Side-chain edits in a minibinder against a MarR family protein

The target is a MarR family protein with this sequence: MNDFIQAQGTAFLAHLLRRLADELVQGAAEWYPTVGVNAPPRTLSTLVALDEHGPLGVTELAGRLRQSHPLVIVWIRELSRLSLVEQTDDPVDRRRTVVRLTAAGRREVVKARAALQVMAEASRGLLALAGSGTWDALWAMERGCRERPFVERLRAAAAKGEARASRKQAATAPRRRPAARAR

The starting minibinder has this sequence: SELEDVVYNAFQARAAFKSQAKKVLKGNEKSREAAKKLAKAYEEALKKAFKLIEKLIKEEKSKGQKGFDKEIYKAFKKYKKEDKGLIKFVRKS

Backbone model:
């Protein structure tokens, strides 16, 4: 073992995951501009959705991306400031905000799709280091946290540790030198 | 950006609150204290989001920019309205 965090074991799972996430985010931020993608990486799925389906309302985008309305609107705002998307009126309901690609946005999507293919390939290579099924395992962990907050797992582990400690104390109760080890 | 962070944090706080509050609805009283704490955290995140969004709406108006900040405001206002009863429910006991 040549990594201090690795040597500490699974107690530092969150630290490891942050290191990995930071590495991926930093790499993407450094790399995408070199291949001509100016849109922030987190907005690329929005661009792809608009390219595939044409103009979409915020509700439709949020549904397809499985994201909250407010966050999707933030992404649309960023893309609009880059002149990659624009608001248009819904011909059925003029109160709805409908979003479409500009000409610049359509050109950006071409570059984004090529870059996303490379991103997918690099990601597959990274996941392959951990073996088959790693992608599904990461998603299983994500679902596990949604179904059972991690703090509940901590509480269960603490209760189990207390039960073990109580059994050891009952089995090894001191009989002489009561000052030798206080509990 | 600051806006994205604030919006993301409010959404995450909402999701965490609703997850625990739904357990209380199903009779899991062990989840009530967690749901109360998460309701407070969610309300604080909403206040922070509204404050920033209101500031940005003023800036859009003064600069003549057509923006989406009112849409973000409406979305969070809808969430607050939808969640009001559930927040009250977890706090009753």
């Amino acid at each position: 073992m040549n990594d201090f965090i690795q040597a500490q074991g699974t107690a530092f799972l969150a630290h490891l995951l942050r290191r990995l996430a930071d590495e991926l985010v930093q790499g993407a931020a450094e790399w995408y501009p070199t291949v001509g993608v100016n849109a922030p990486p987190r907005t690329l799925s929005t661009l792809v959705a608009l390219d595939e389906h044409g103009p979409l309302g915020v509700t439709e985008l949020a549904g397809r991306l499985r994201q909250s309305h407010p966050l999707v609107i933030v992404w649309i705002r960023e893309l609009s400031r880059l002149s990659l998307v624009e608001q248009t009126d819904d011909p059925v309901d003029r109160r709805r905000t409908v979003v479409r690609l500009t000409a610049a946005g359509r050109r950006e999507v071409v570059k984004a799709r090529a870059a996303l293919q490379v991103m997918a390939e690099a990601s597959r290579g990274l996941l392959a280091l951990a073996g088959s099924g790693t992608w599904d395992a990461l998603w299983a962990m994500e679902r596990g946290c949604r179904e059972r907050p991690f703090v509940e797992r901590l509480r269960a582990a603490a209760a189990k540790g207390e039960a073990r400690a109580s059994r050891k104390q009952a089995a090894t109760a001191p009989r002489r030198r009561p000052a030798a080890r206080a509990r | 950006s600051e806006l994205e962070d604030v919006v993301y944090n409010a959404f995450q706080a909402r999701a965490a609150f609703k997850s625990q509050a739904k357990k209380v609805l199903k009779g899991n009283e062990k989840s009530r204290e967690a749901a109360k704490k998460l309701a407070k955290a969610y309300e604080e995140a909403l206040k922070k989001a509204f404050k920033l969004i209101e500031k940005l709406i003023k800036e859009e108006k003064s600069k003549g920019q057509k923006g989406f900040d009112k849409e973000i405001y409406k979305a969070f206002k809808k969430y607050k309205k939808e969640d009001k009863g559930l927040i009250k429910f977890v706090r009753k006991s």

All structures here are predicted, and every effect on binding is computed from them rather than measured.

Trial 1, S1Q+F68M+I72Y, is a predicted regression from the starting design, which remains the running best. In that design, binder Phe68 on helix 3 rests against target Ile73, Ile76, Arg77, Ser80 and Gln87, and binder Ile72 meets target Ile73 and Val74. Binder Ser1 only grazes the target. The variant cannot be placed on the target with confidence, so its contacts are unknown. A flexible methionine and a bulky tyrosine may fit this largely nonpolar patch poorly, but no edit can be blamed alone.

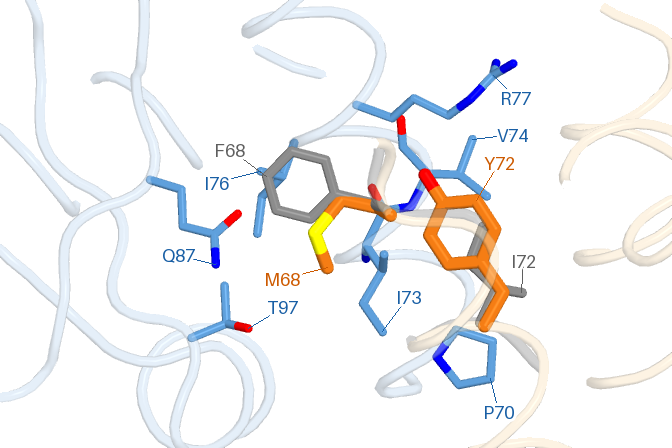
F68M and I72Y, laid onto the earlier design's pose near target Ile73, Val74, Ile76 and Arg77, with old side chains gray, new ones orange and target residues blue. The close-ups each come from a single predicted structure, whose polar contacts are dashed; a bond that most other predictions lack is treated as absent in the text.

In trial 2, with V7Y+F68N+I72S, the binder is predicted to rank below the running best, and the edits are dropped. Binder Val7 on helix 1 normally nestles against target Pro70, Leu71 and Val74. Tyrosine needs much more room there, while asparagine and serine remove nonpolar surface from binder positions 68 and 72. Again no reliable complex emerges, so crowding and lost hydrophobic contact are only plausible explanations.

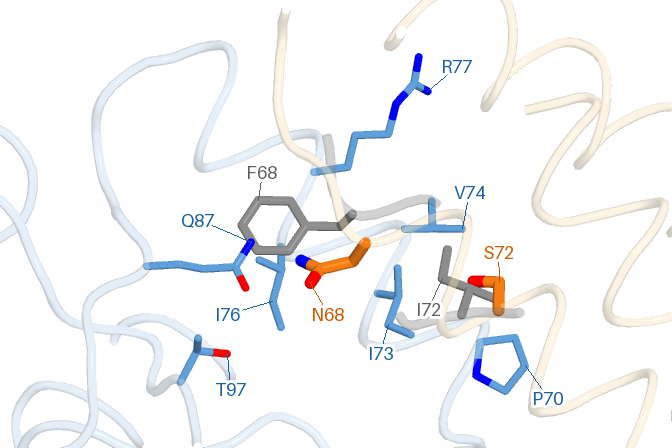
F68N and I72S beside target Pro70, Ile73, Val74, Ile76 and Arg77.

In trial 3, E4L+K66R+D69M is computed to be harmful to binding and is not kept. Binder Glu4 forms a salt bridge with target Arg42 and a hydrogen bond to target Trp75, and binder Asp69 pairs with target Arg77. Binder Lys66 has no lasting partner. Leucine and methionine cannot make those salt bridges, which may contribute to the loss, although the variant's placement is too uncertain to show what happens instead.

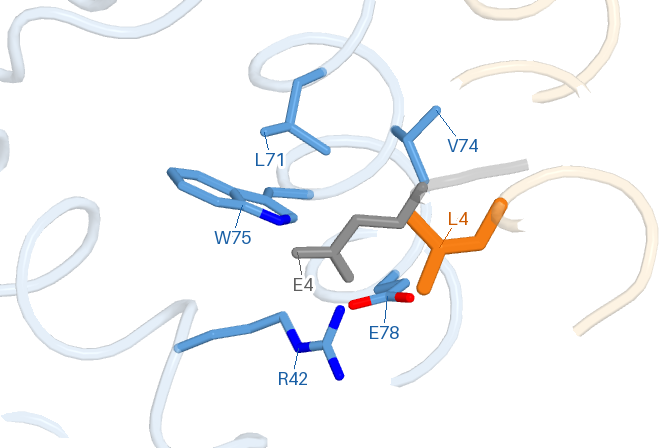
E4L among target Arg42, Leu71, Val74, Trp75 and Glu78.

Trial 4 makes the edit F11D, and the binder is now predicted to bind the target far more readily. Binder Phe11 on helix 1 leans on Ser68, in a target loop, whereas Asp11 forms a hydrogen bond with it. A serine hydroxyl is a natural partner for a carboxylate, so the gain probably reflects a better match to a polar spot. Even at an interface, a large hydrophobic residue is not always the best choice. The F11D variant becomes the running best.

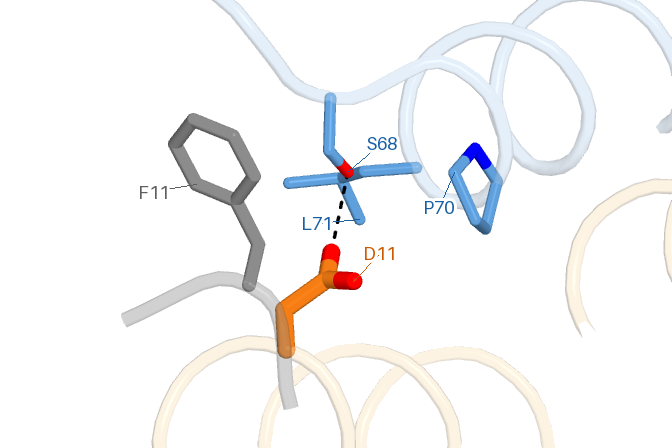
F11D beside target Ser68, Pro70 and Leu71.

The F68P variant of trial 5 is expected to show weaker binding than the running best and is set aside. Binder Phe68 spans target Ile73, Ile76, Arg77, Ser80, Gln87 and, in this design, Thr97, but proline reaches only Arg77. Binder Glu71 also loses its hydrogen bond to target Thr97, while binder Lys23 gains a salt bridge with target Glu152. The missing ring is the likely cause, and proline, which lacks a backbone amide hydrogen, may also disturb helix 3.

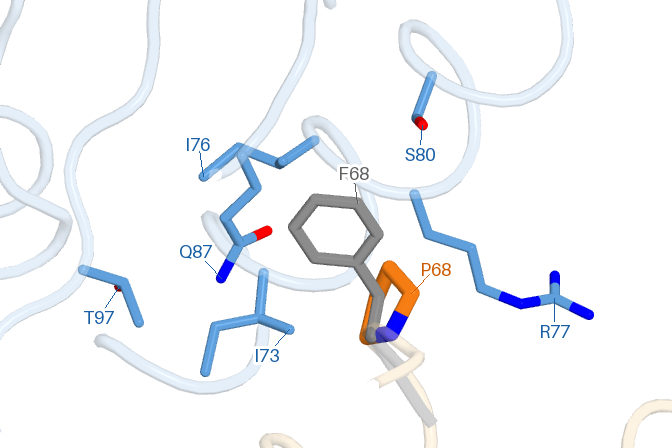
F68P facing target Ile73, Ile76, Arg77, Ser80, Gln87 and Thr97.

Trial 6, K26A, brings essentially no predicted change from the running best. Neither lysine nor alanine at this position on binder helix 1 keeps up any contact with the target, so there is presumably little to gain or lose. Lys26 stays.

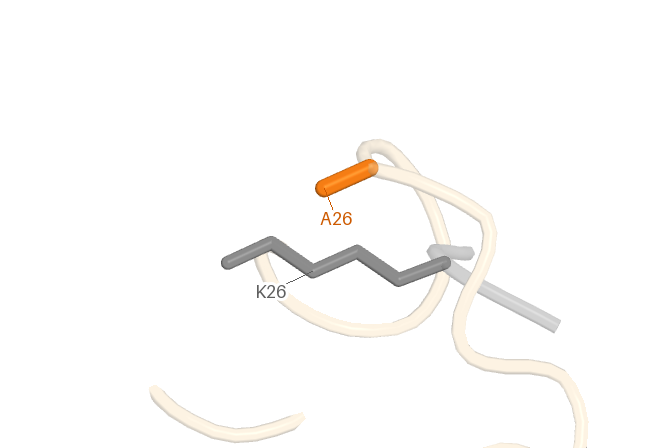
K26A, with no target residue close enough to be drawn.

With Y8F+L56F+F68D in trial 7, the modelled binder ranks below the running best, which stands. Binder positions 8 and 56 only brush target Leu71 and Arg77, respectively, both before and after. The clearest change is at binder position 68, where aspartate merely skims the patch that phenylalanine covers, and the hydrogen bond from binder Glu71 to target Thr97 disappears too. A short, charged side chain probably suits the target's isoleucines poorly, though this trial does not isolate it.

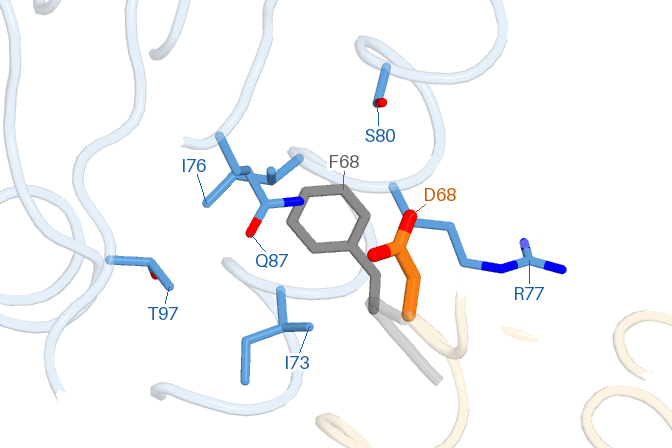
F68D facing target Ile73, Ile76, Arg77, Ser80, Gln87 and Thr97.

In trial 8, V7R is detrimental to predicted binding and is discarded. Binder Arg7 still touches target Pro70 and Leu71 but gives up valine's contact with Val74. One helical turn away, binder Glu4 loses its salt bridge with target Arg42, its hydrogen bond to Trp75 and its contact with Val74. A long, charged side chain at this compact nonpolar site seems to unsettle its neighbor as well.

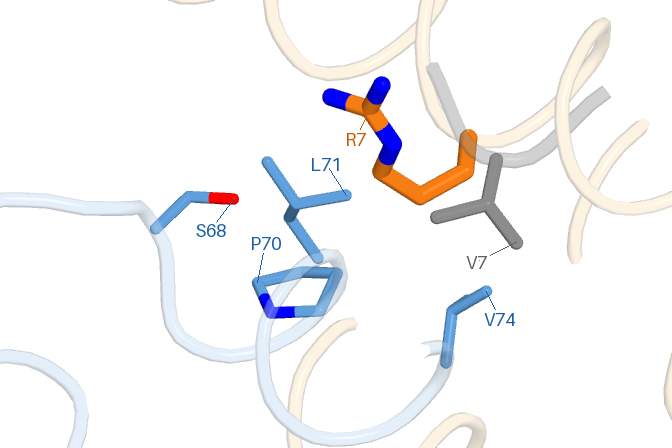
V7R near target Ser68, Pro70, Leu71 and Val74.

Trial 9 introduces L3Y+K30F+E71L, and the binder is expected to bind less readily. Binder Leu3 lies against target Val74 and Arg77, while Tyr3 keeps only Arg77. Binder Leu71 touches target Ile73 and Thr97 but cannot make glutamate's hydrogen bond to the threonine, and binder position 30 has no stable contact in either form. Binder Gln65 gains contacts with target Arg77 and Arg81, which apparently fail to compensate. The loss cannot be assigned to one edit, and none is carried forward.

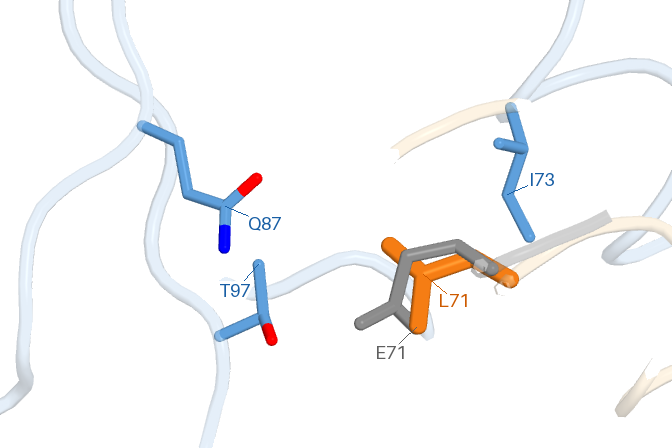
E71L beside target Ile73, Gln87 and Thr97.

The K23E variant of trial 10 is predicted to show stronger binding than the running best. In the running best, binder Lys23 on helix 1 has no persistent partner. Glu23 lies along target Arg155 and forms a salt bridge with it, and binder Gln20 gains a hydrogen bond to the same arginine. These interactions appear to outweigh the repulsion from nearby target Glu152. The running best now carries F11D+K23E.

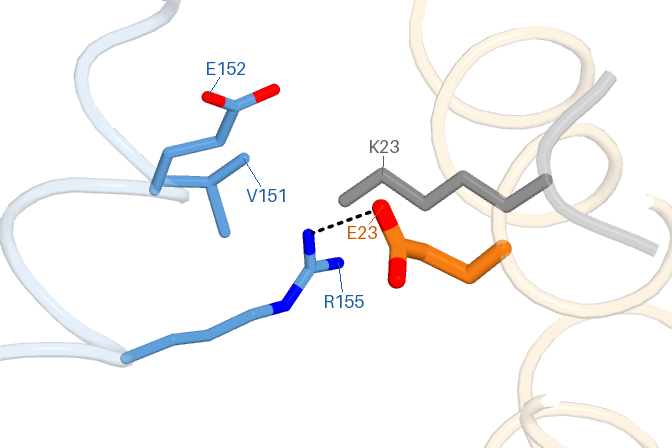
K23E near target Val151, Glu152 and Arg155.

Trial 11, D69L, amounts to no real change from the running best in the prediction and is not adopted. Binder Leu69 still touches target Arg77 but lacks aspartate's salt bridge. That arginine instead pairs with binder Glu60 and hydrogen-bonds to binder Gln65, and binder Ser31 gains a hydrogen bond to target Arg155. Meanwhile, binder Leu3 and Glu4 lose contact with target Arg77 and Leu71, respectively, and binder Glu71 loses its hydrogen bond to target Thr97. Gains and losses seem to cancel, which suggests that a salt bridge is dispensable when another residue can take it over.

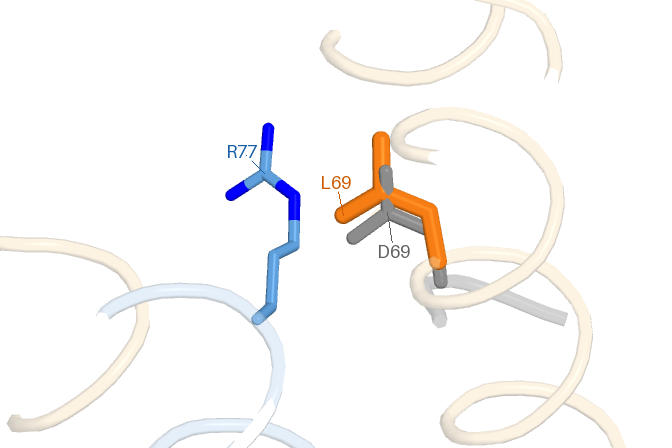
D69L beside target Arg77.

With L3Y alone in trial 12, the binder is computed to rank far below the running best, so Leu3 stays. As in trial 9, binder Tyr3 retains target Arg77 and loses Val74. Leucine's branched tip probably fits against the valine in a way that a flat, longer ring cannot. This makes L3Y a plausible contributor to the earlier loss, although the contacts do not explain why the drop is so large here.

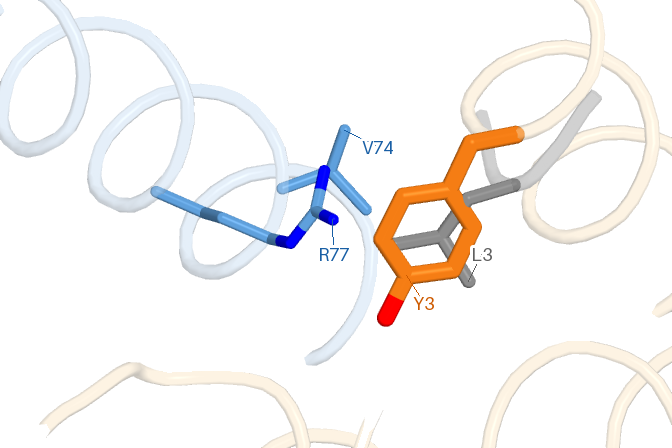
L3Y beside target Val74 and Arg77.

In trial 13, E4Y+D69Q+E71N is harmful to modelled binding and is dropped. Binder Tyr4 lies against target Arg42, Leu71, Val74 and Trp75, but without glutamate's salt bridge or hydrogen bond. Binder Gln69 hardly reaches target Arg77, and binder Asn71 keeps target Ile73 but loses the bond to Thr97. New contacts from binder Tyr8 to target Leu71 and from binder Ser31 to target Arg155 do not make up the difference. Removing these carboxylates together probably costs too much polar pairing, though their separate shares are unknown.

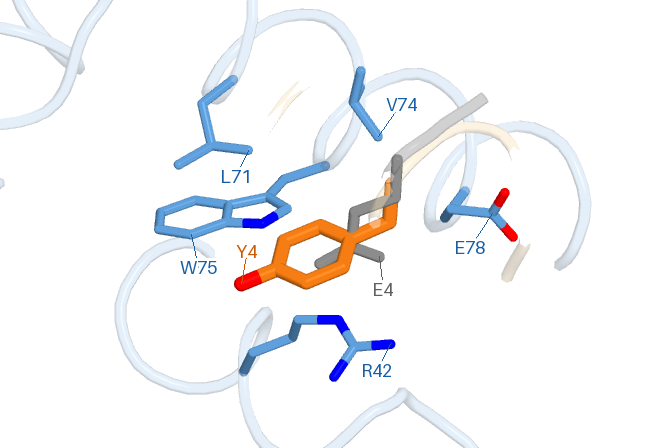
E4Y among target Arg42, Leu71, Val74, Trp75 and Glu78.

Trial 14 repeats K26A, now alongside Glu23, and the binder is predicted to bind much as before. Binder position 26 again makes no lasting target contact with either side chain, in agreement with trial 6. The running best is unchanged.

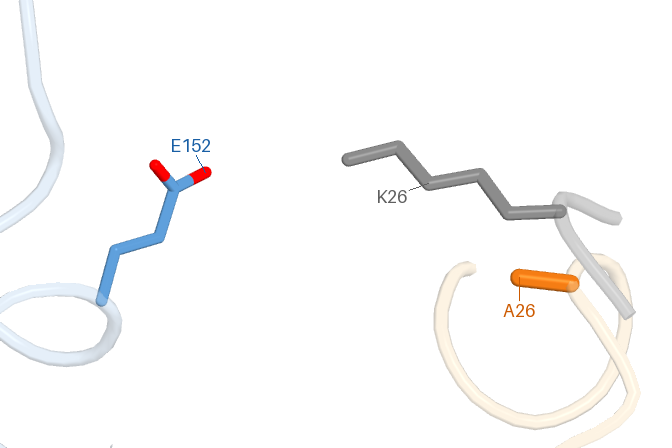
K26A with target Glu152.

The G64K+D69L+A75L variant of trial 15 is expected to show stronger binding than the running best. All three edits lie on binder helix 3. Ala75 touches only target Pro70, whereas Leu75 reaches His69 as well. Binder Lys64 grazes target Ser80, where glycine has no regular contact. As in trial 11, binder Leu69 rests on target Arg77 while binder Glu60 and Gln65 supply the arginine's polar partners, and Gln65 now also bonds to target Ser80. Binder Leu3 and Glu4 lose touch with target Arg77 and Val74, respectively, and binder Glu71 loses its bond to target Thr97. Since D69L alone is about neutral, the gain plausibly comes from A75L, G64K or the combination. All three edits join the running best.

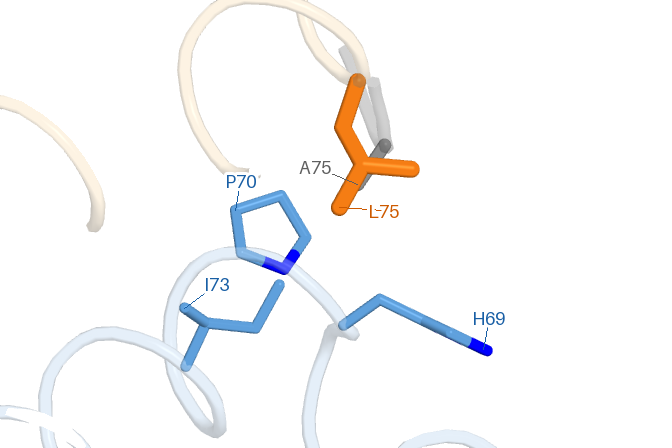
A75L beside target His69, Pro70 and Ile73.

Trial 16, F68E, is a predicted regression from the running best and is not kept. Binder Glu68 touches target Arg77 and forms a hydrogen bond to Gln87, but gives up the ring's contacts with Ile73, Ile76 and Ser80. As with proline and aspartate, the likely lesson is that this patch rewards broad nonpolar coverage, which a new hydrogen bond does not replace.

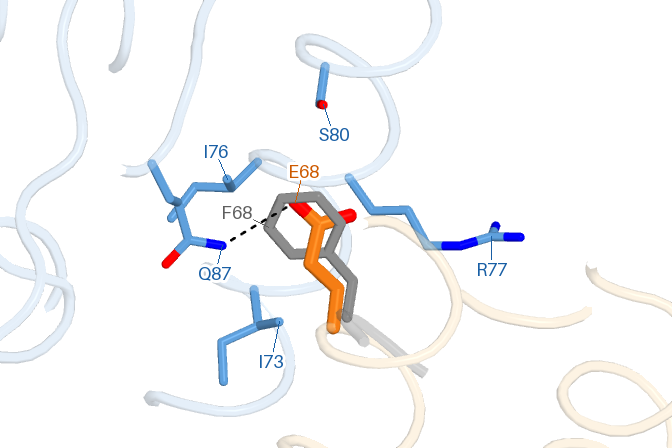
F68E facing target Ile73, Ile76, Arg77, Ser80 and Gln87.

The best design overall carries F11D+K23E+G64K+D69L+A75L. It ranks far above the start in predicted binding, and its interface is modelled with confidence.

Its sequence is: SELEDVVYNADQARAAFKSQAKEVLKGNEKSREAAKKLAKAYEEALKKAFKLIEKLIKEEKSKKQKGFLKEIYKLFKKYKKEDKGLIKFVRKS

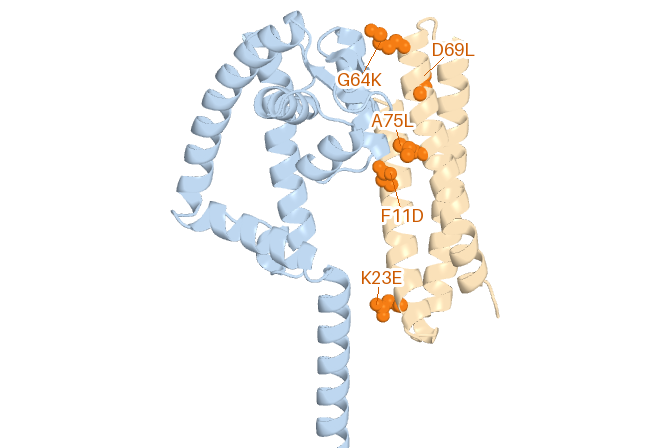
The whole final complex, with the target pale blue, the binder pale orange and the side chains that differ from the start as orange spheres.

Against this target, the predictions favor nonpolar side chains fitted along the target helix that runs from His69 to Arg81. On binder helix 1, that means aliphatic Leu3 against target Val74 and compact Val7 against target Pro70, Leu71 and Val74. On binder helix 3, it means aromatic Phe68 across target Ile73, Ile76 and Arg77. The favored design also sets binder Ile72 against target Ile73 and Val74, and binder Leu75, Phe76 and Tyr79 around target Pro70, although none of these is tested alone.

Around that core, the predictions favor matched polar partners: binder Asp11 for target Ser68, binder Glu23 and Gln20 for target Arg155, and probably binder Glu4 for target Arg42 and Trp75. Binder position 69 accepts aspartate or leucine, with binder Glu60 and Gln65 engaging target Arg77 in the latter case, and binder position 26 tolerates lysine or alanine. They disfavor tyrosine at binder position 3, arginine at 7, proline or an acidic residue at 68, and removing the carboxylates at 4, 69 and 71 together.